A binder for this site faces a problem of mixed chemistry. Nonpolar side chains from helices and strands lie among charged residues and exposed backbone, so covering the greasy patches also takes water away from polar groups that need partners. The target is a Microcin J25-processing protein McjB C-terminal domain-containing protein from Lachnospiraceae.

Its sequence, possibly a single domain, is: MGIIARGYRFIRYNEHKALTLKAWVLSARFRFQMLYEDTAKLNKKWGIEGEETPEEATLDEYRFCKRVAYAVNQVCNKTKWESKCLVRALTAQRLMAEKGIESTMYLGCKELDGKMVAHAWIRVGRMYVTGGNGTAEGYGVVAKFKSRMK

The starting minibinder, of 73 residues, is: MSKKEFRKLIIKLFKQMKKSYKKQLKNKKLRKKILKMYKLLIKAEKKFLKSGNVEYLRQALIQAIIFIMKYLQ

Co-folded model of the target and the binder:
Amino acid sequence: MGIIARGYRFIRYNEHKALTLKAWVLSARFRFQMLYEDTAKLNKKWGIEGEETPEEATLDEYRFCKRVAYAVNQVCNKTKWESKCLVRALTAQRLMAEKGIESTMYLGCKELDGKMVAHAWIRVGRMYVTGGNGTAEGYGVVAKFKSRMK
Amino acid sequence: MSKKEFRKLIIKLFKQMKKSYKKQLKNKKLRKKILKMYKLLIKAEKKFLKSGNVEYLRQALIQAIIFIMKYLQ
């Protein structure tokens, strides 16, 4: 493997570390917001309610979203705070928005064993970046948010 | 989602909030939050009944599922 390939691997390793650090910081911020912000105001910050992004995205966008998914899940698997799916989705939303990538975040619920359970997931193009495809898992969509690009 | 579907979900959430409140006898902070959410659901139902505007139910449902994700899962 030549010097160019080794240089490329070094650069990608450092980009992953930077992305992981951002994911750590953002997940902590969003957890803080969840703990201390009024629920009535919380969802107004998540984007344009009722709108969806297209099912198309570029290859470069999909590649970045895969890196986001990996970093967010890696960080959030190591944390103890509740509401992991919502924090994951919000963290991914912010990271993707910083690169000019629009997303659709979904909030859904279903009945499981006699009680309501809720889930949050986020999509770019045809990729479900965090939280999986909640509709395929039986969640009914209650709200959707198209990310704001600043 | 139709008005009928929103009402069905709101009713299920009333039941779940009541049930969760009864289960959390030792956690006074959580019981207080559940009661607040229960009151919010009541207020939204009343506003819907007065106006016919389903948006009150939809906003309450959003808040309730966020509450479930924060505290009950």

Every complex here is a computed model, and every binding outcome is a prediction from such models, not a measurement.

At the start, the binder's third helix makes most of the contacts, laying L61, I62, I65, I66 and M69 against the target, while its first helix rests on target M116. Each mutant is compared with the template, the best design so far, and its replacements are carried forward only if it improves on that template. Replacement positions always refer to the binder.

The predicted outcome of L to Y at position 61 with K to I at position 70 is an equally stable complex. Tyrosine lies against target V142 as leucine does. Isoleucine gives up the lysine's hydrogen bond to the backbone of target M34 but still rests on that residue, suggesting that position 70 can do without a positive charge.

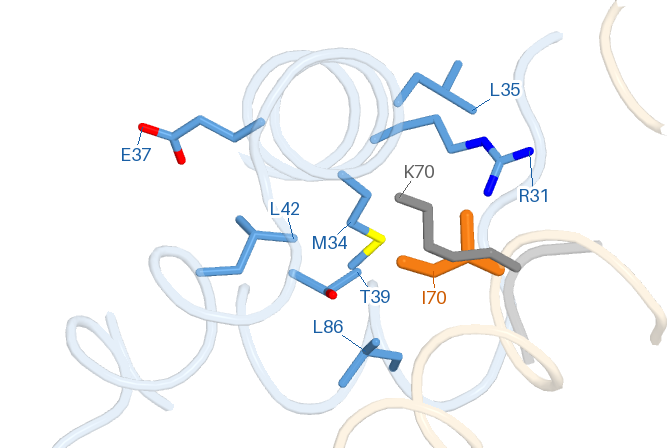
K to I at position 70 near target R31 and M34, with the old side chain gray, the new one orange and target residues blue. These views use one predicted model apiece and draw its polar contacts as dashes; the discussion ignores those that don't recur across predictions.

Were the binder to take on I to N at position 66 and K to D at position 70, the expected result would be weaker binding. Asparagine keeps target T39 and W46 but loses L107, and aspartate loses target M34. Both are short and polar, and probably cover these nonpolar residues poorly.

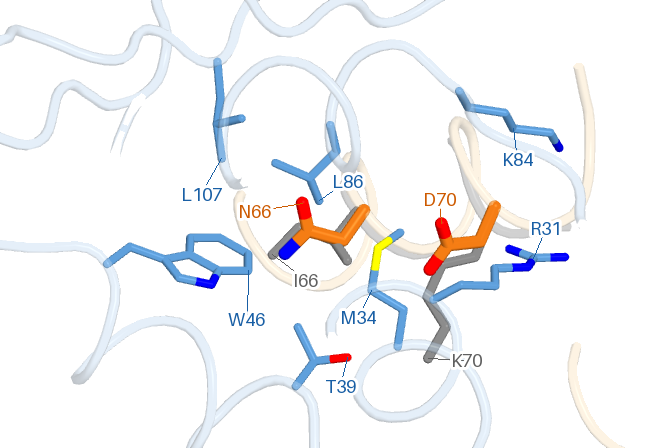
I to N at position 66 and K to D at position 70, with target M34, T39, W46 and L107.

Once it carries L to M at position 9 and I to V at position 62, the binder is predicted to bind as before. Methionine preserves the contacts with target C109 and M116. The smaller valine only grazes target A143, so the isoleucine's fuller contact there seems to be worth little.

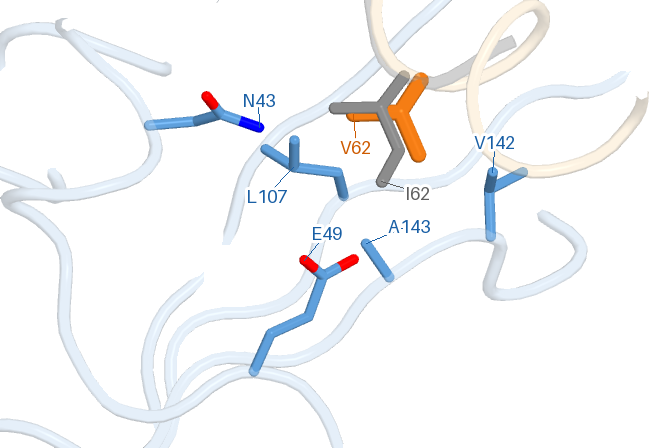
I to V at position 62, with target E49, V142 and A143.

In the model, I to M at position 62 with Y to F at position 71 stabilizes the complex, and this mutant becomes the template. The longer, unbranched methionine keeps target A143 and extends to target E49, while binder R58 gains a hydrogen bond to the backbone of target V142. Phenylalanine merely brushes target M34, where tyrosine has no steady contact, making position 62 the likelier source of the gain.

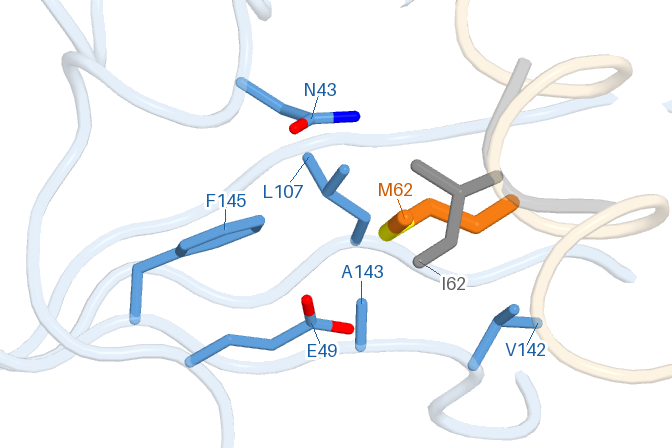
I to M at position 62, with target E49, A143 and F145.

Were the template given M to E at position 69 and Q to M at position 73, predicted binding would fall. Binder M69 nestles among target C85, L86, A118, H119 and A120. Glutamate holds only L86, and its hydrogen bond to that backbone probably cannot repay the cost of burying a charge. At the binder's tip, M73 loses the glutamine's hydrogen bond to the backbone of target A118.

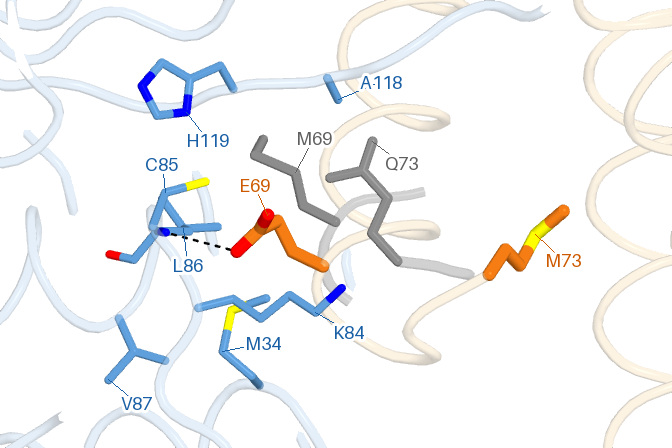
M to E at position 69 and Q to M at position 73, with target C85, L86 and A118.

With I to Y at position 68 and K to Q at position 70 in place, the binder is expected to hold the target about as well as before. Tyrosine retains little of the isoleucine's contact with target M116. Glutamine reproduces the lysine's hydrogen bonds to target T39 and the backbone of target M34 and E37, so a neutral amide appears able to do the same job.

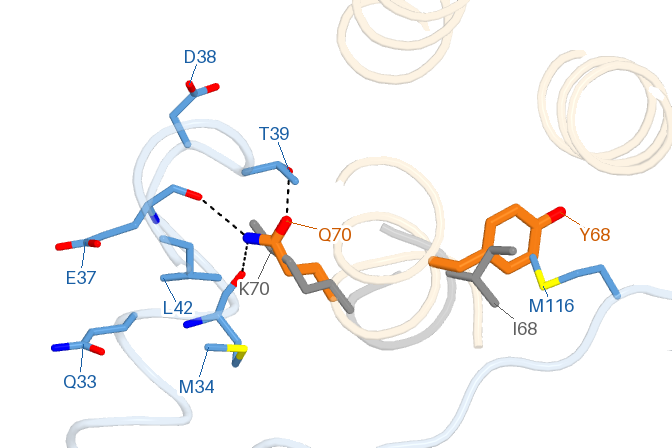
K to Q at position 70 and I to Y at position 68, with target M34, E37, T39 and M116.

The computed outcome of L to D at position 61 with M to Q at position 69 is a greatly destabilized complex. Aspartate all but abandons the leucine's contacts with target C109 and V142. Glutamine, though close to methionine in size, keeps only target L86 and A118. Making two nonpolar contact points polar at once may explain the size of the loss.

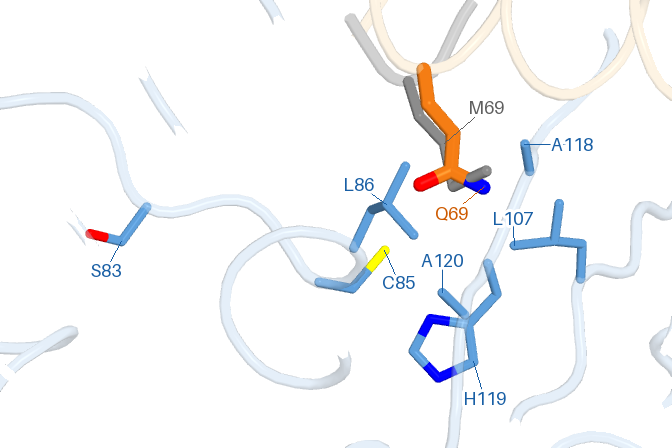
M to Q at position 69, with target C85, L86, A118 and A120.

Should the binder take on I to F at position 68 and M to I at position 69, the predicted result is a loss in binding strength. Phenylalanine only skims target M116. Isoleucine at 69 picks up target K84 but loses H119 and A120, along with the backbone-mediated hydrogen bonds to target S83. Being nonpolar is apparently not enough here, and reach or shape may matter too.

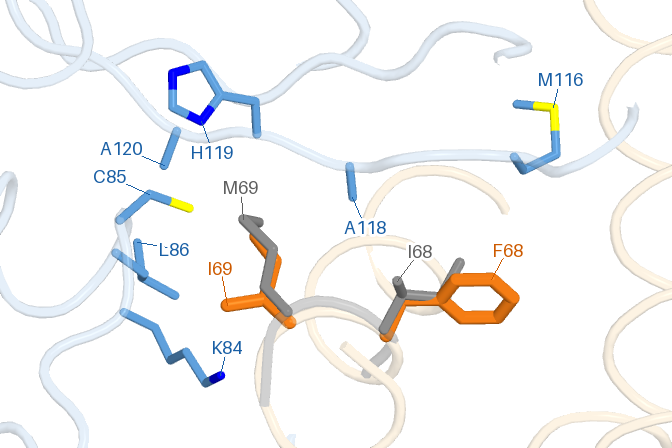
M to I at position 69 and I to F at position 68, with target L86, M116, H119 and A120.

Once L to F at position 61 and M to I at position 62 are introduced, the modelled binder holds the target more loosely. Phenylalanine adds target M116 to the leucine's contacts, but isoleucine loses target E49, and binder R58 loses its hydrogen bond to target V142. This reverses the contacts gained with M62 and supports its value, although the ring at 61 may share the blame.

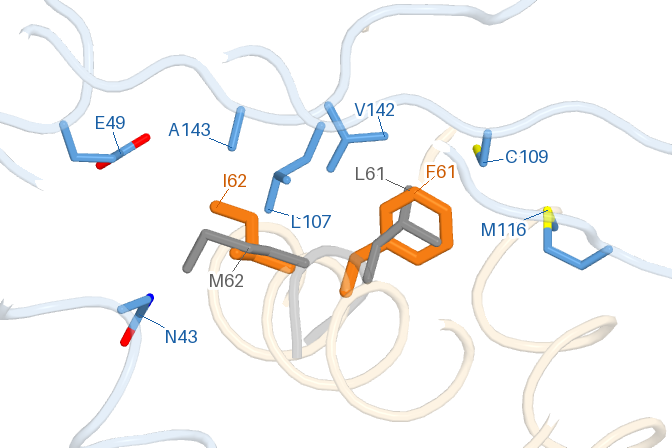
M to I at position 62 and L to F at position 61, with target E49, C109, V142 and A143.

Combining M to F at position 69 with F to Y at position 71 leaves the predicted stability about the same. The ring at 69 meets target C85, L86, A118, H119 and A120 just as methionine does, which fits a pocket that takes nonpolar side chains of sufficient reach. Tyrosine at 71 forfeits only a glancing contact with target M34.

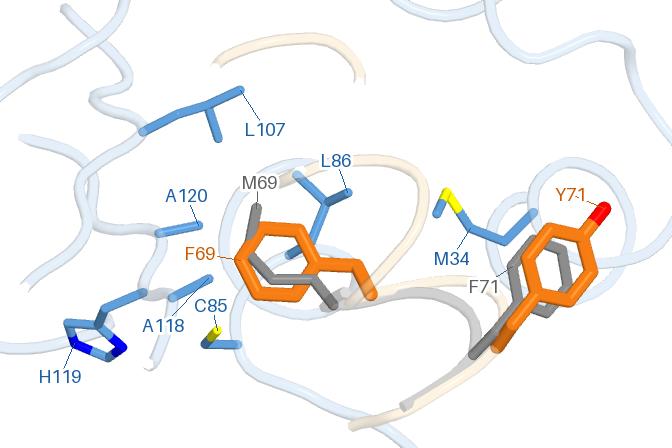
M to F at position 69 and F to Y at position 71, with target M34, L86, H119 and A120.

Were the binder to receive R to E at position 58 and I to Y at position 68, predicted binding would drop sharply. Glutamate loses both the arginine's salt bridge to target E49 and its hydrogen bond to the backbone of target V142, and E49 may repel it. Tyrosine trades packing on target M116 for a hydrogen bond to its backbone. Since Y68 is tolerated in an earlier mutant, the charge reversal is the likelier cause.

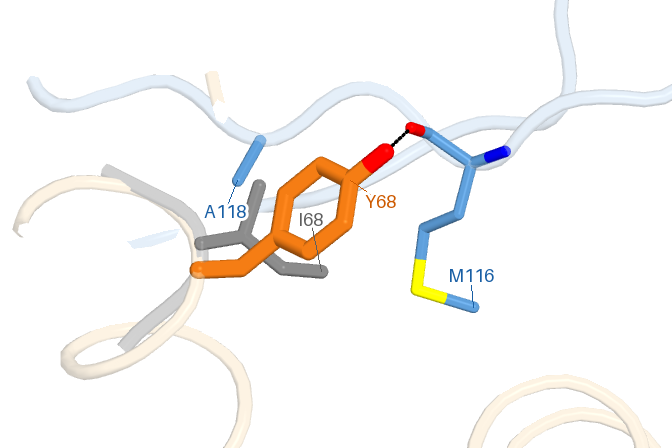
I to Y at position 68, with target M116 and A118.

Once it has L to M at position 9 and I to F at position 65, the binder is predicted to bind less tightly. Binder I65 sits across the target's strands, on L107, G108, C109, A118 and V142. Phenylalanine loses the first two and meets target M116 instead, as though too bulky to settle in. Methionine at 9, tolerated earlier, exchanges target M116 for C109.

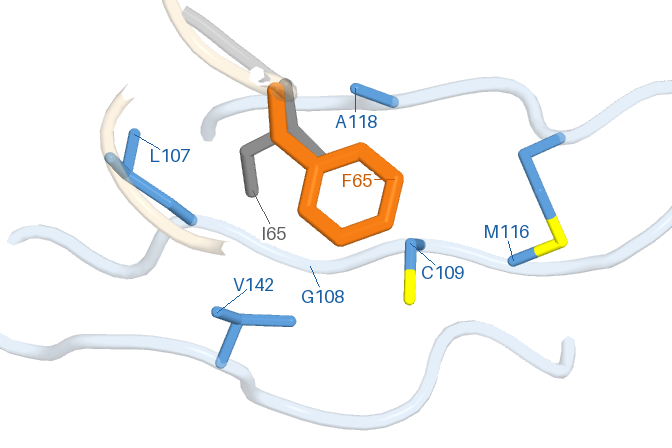
I to F at position 65, with target L107, G108, C109 and M116.

The expected outcome of K to Y at position 36 with F to M at position 71 is a less stable complex. Neither new side chain keeps a steady hold on the target. Binder K36, on the second helix, forms a salt bridge with target D38, and losing it plausibly costs more than losing the faint touch of binder F71 on target M34.

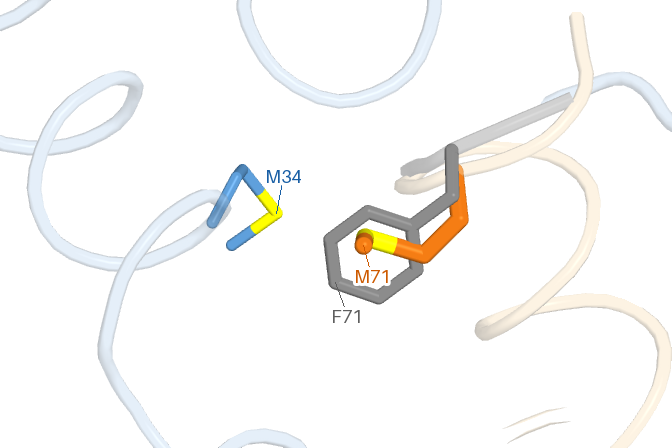
F to M at position 71, with target M34.

If the template took on Q to M at position 63 and I to E at position 65, computed binding would weaken. Methionine exchanges a hydrogen bond to the backbone of target A40 for packing against T39 and A40. Glutamate loses target L107 and hydrogen-bonds to the backbone of target C109, probably too little compensation for placing a carboxylate on a nonpolar patch.

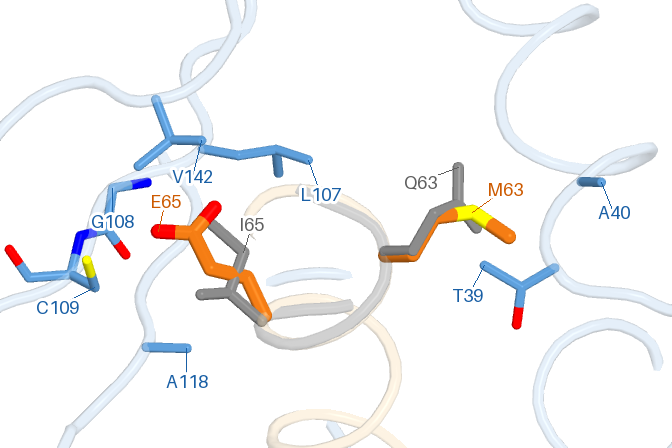
I to E at position 65 and Q to M at position 63, with target T39, A40, L107 and C109.

With Q to M at position 16 and R to L at position 58 installed, the binder is predicted to bind much as before. Methionine loses a hydrogen bond to the backbone of target M116 but lies against E111 and M116. Leucine gives up the arginine's salt bridge and hydrogen bond, resting on target V142 instead. The salt bridge thus seems dispensable when new packing can make up for it.

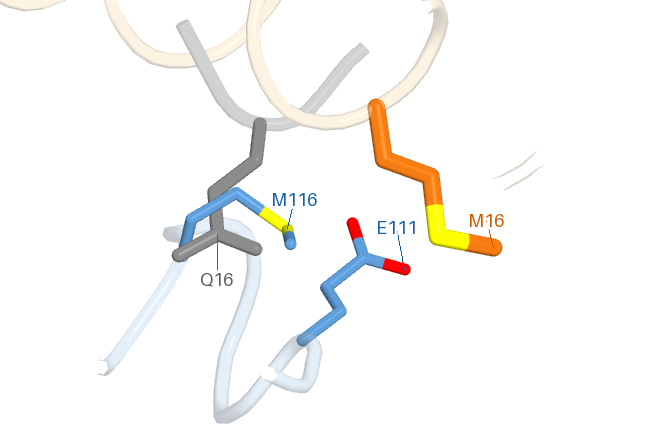
Q to M at position 16, with target E111 and M116 and the old binder laid onto the new pose.

Pairing Q to M at position 16 with F to Y at position 71 leaves the modelled complex about as stable as the template's. This time methionine hardly reaches target M116, and tyrosine lightly touches target M34 and L35. Neither the glutamine's hydrogen bond nor the choice of ring at 71 appears decisive.

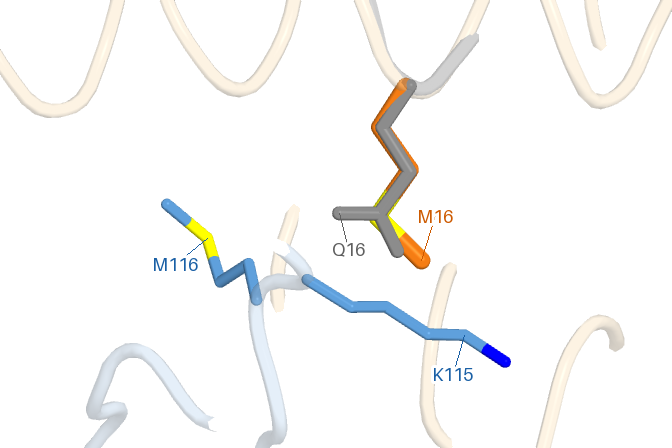
Q to M at position 16, with target K115 and M116.

Were the binder to take on K to R at position 19 and K to Q at position 70, the predicted result would be improved binding, so this mutant becomes the template. Arginine hydrogen-bonds to the backbone of target G114, whereas the lysine at 19 has no steady partner. Glutamine again preserves the hydrogen bonds to target M34, E37 and T39. Its earlier appearance brings no net gain, which points toward R19, though neither replacement is tested alone.

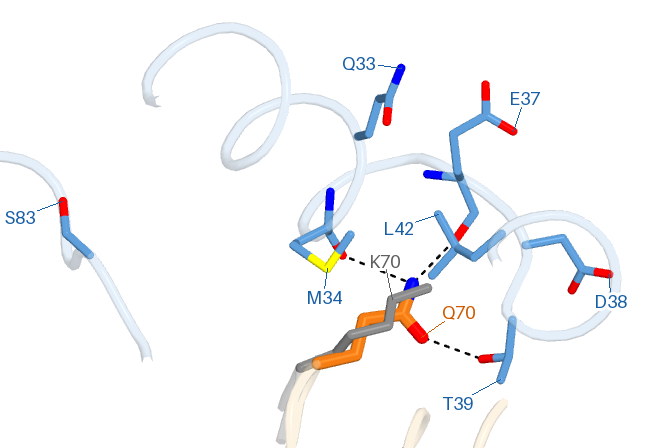
K to Q at position 70, with target M34, E37, T39 and L42.

Once L to F at position 13 and L to V at position 61 are made, the binder is expected to bind more tightly, and both replacements are kept. Phenylalanine leaves the leucine's partner, target M116, for C109, G140 and V142, while valine stays on V142. Nearby, binder I10 gains target V142, and binder Q16 hydrogen-bonds to target E111 as binder K12 loses its salt bridge there. The smaller residue at 61 may make room for the ring at 13.

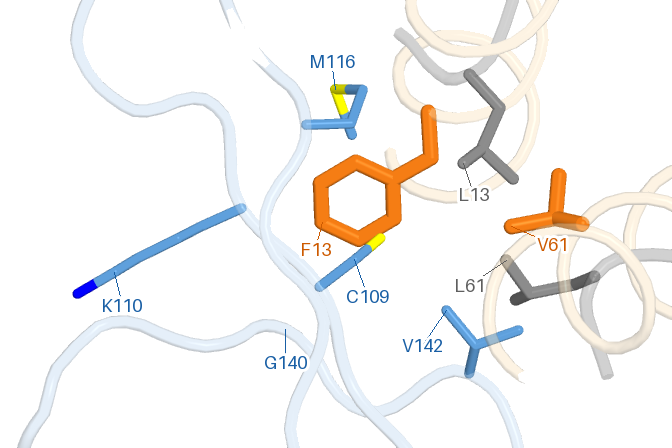
L to F at position 13 and L to V at position 61, with target C109, G140 and V142 and the old binder laid onto the new pose.

This last mutant is the best design overall, with a confidently modelled interface and far better predicted binding than the start. It carries F13, R19, V61, M62, Q70 and F71, and its sequence is: MSKKEFRKLIIKFFKQMKRSYKKQLKNKKLRKKILKMYKLLIKAEKKFLKSGNVEYLRQAVMQAIIFIMQFLQ

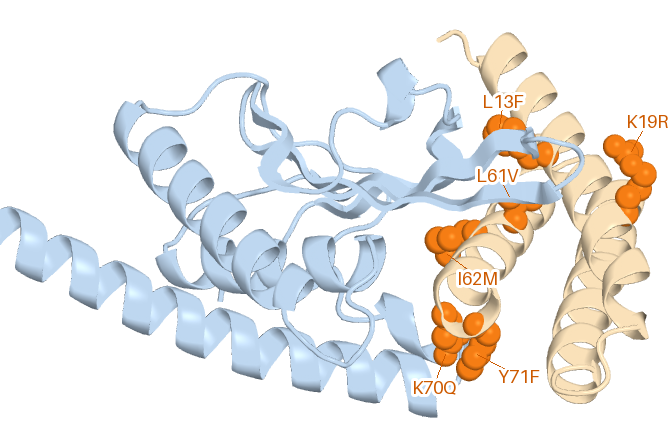
The whole final complex, with the target pale blue, the binder pale orange and side chains that differ from the start as orange spheres.

The predictions favor a binder whose third helix presents a closely fitted nonpolar face. Position 69 suits methionine or phenylalanine, reaching from target L86 to H119 and A120. Isoleucine suits position 65, on the target's strands, and position 66, beside target W46 and L107. Methionine is preferred at 62, against target E49, A143 and F145. Valine at 61 paired with phenylalanine at 13 covers the patch around target V142.

Around this core, the models favor glutamine or lysine at 70 to donate hydrogen bonds, although isoleucine is tolerated. They also favor lysine at 36 opposite target D38, and arginine at 58 opposite target E49, where leucine can also serve. Arginine at 19 may help, but its hydrogen bond is not among the final design's steady contacts. Either phenylalanine or tyrosine will do at 71.

Because the replacements come in pairs, what to avoid is also an inference. The predictions disfavor acidic residues at 58, 61, 65, 69 and 70, polar amides at 66 and 69, a bulky ring at 65, and a short, branched side chain at 69.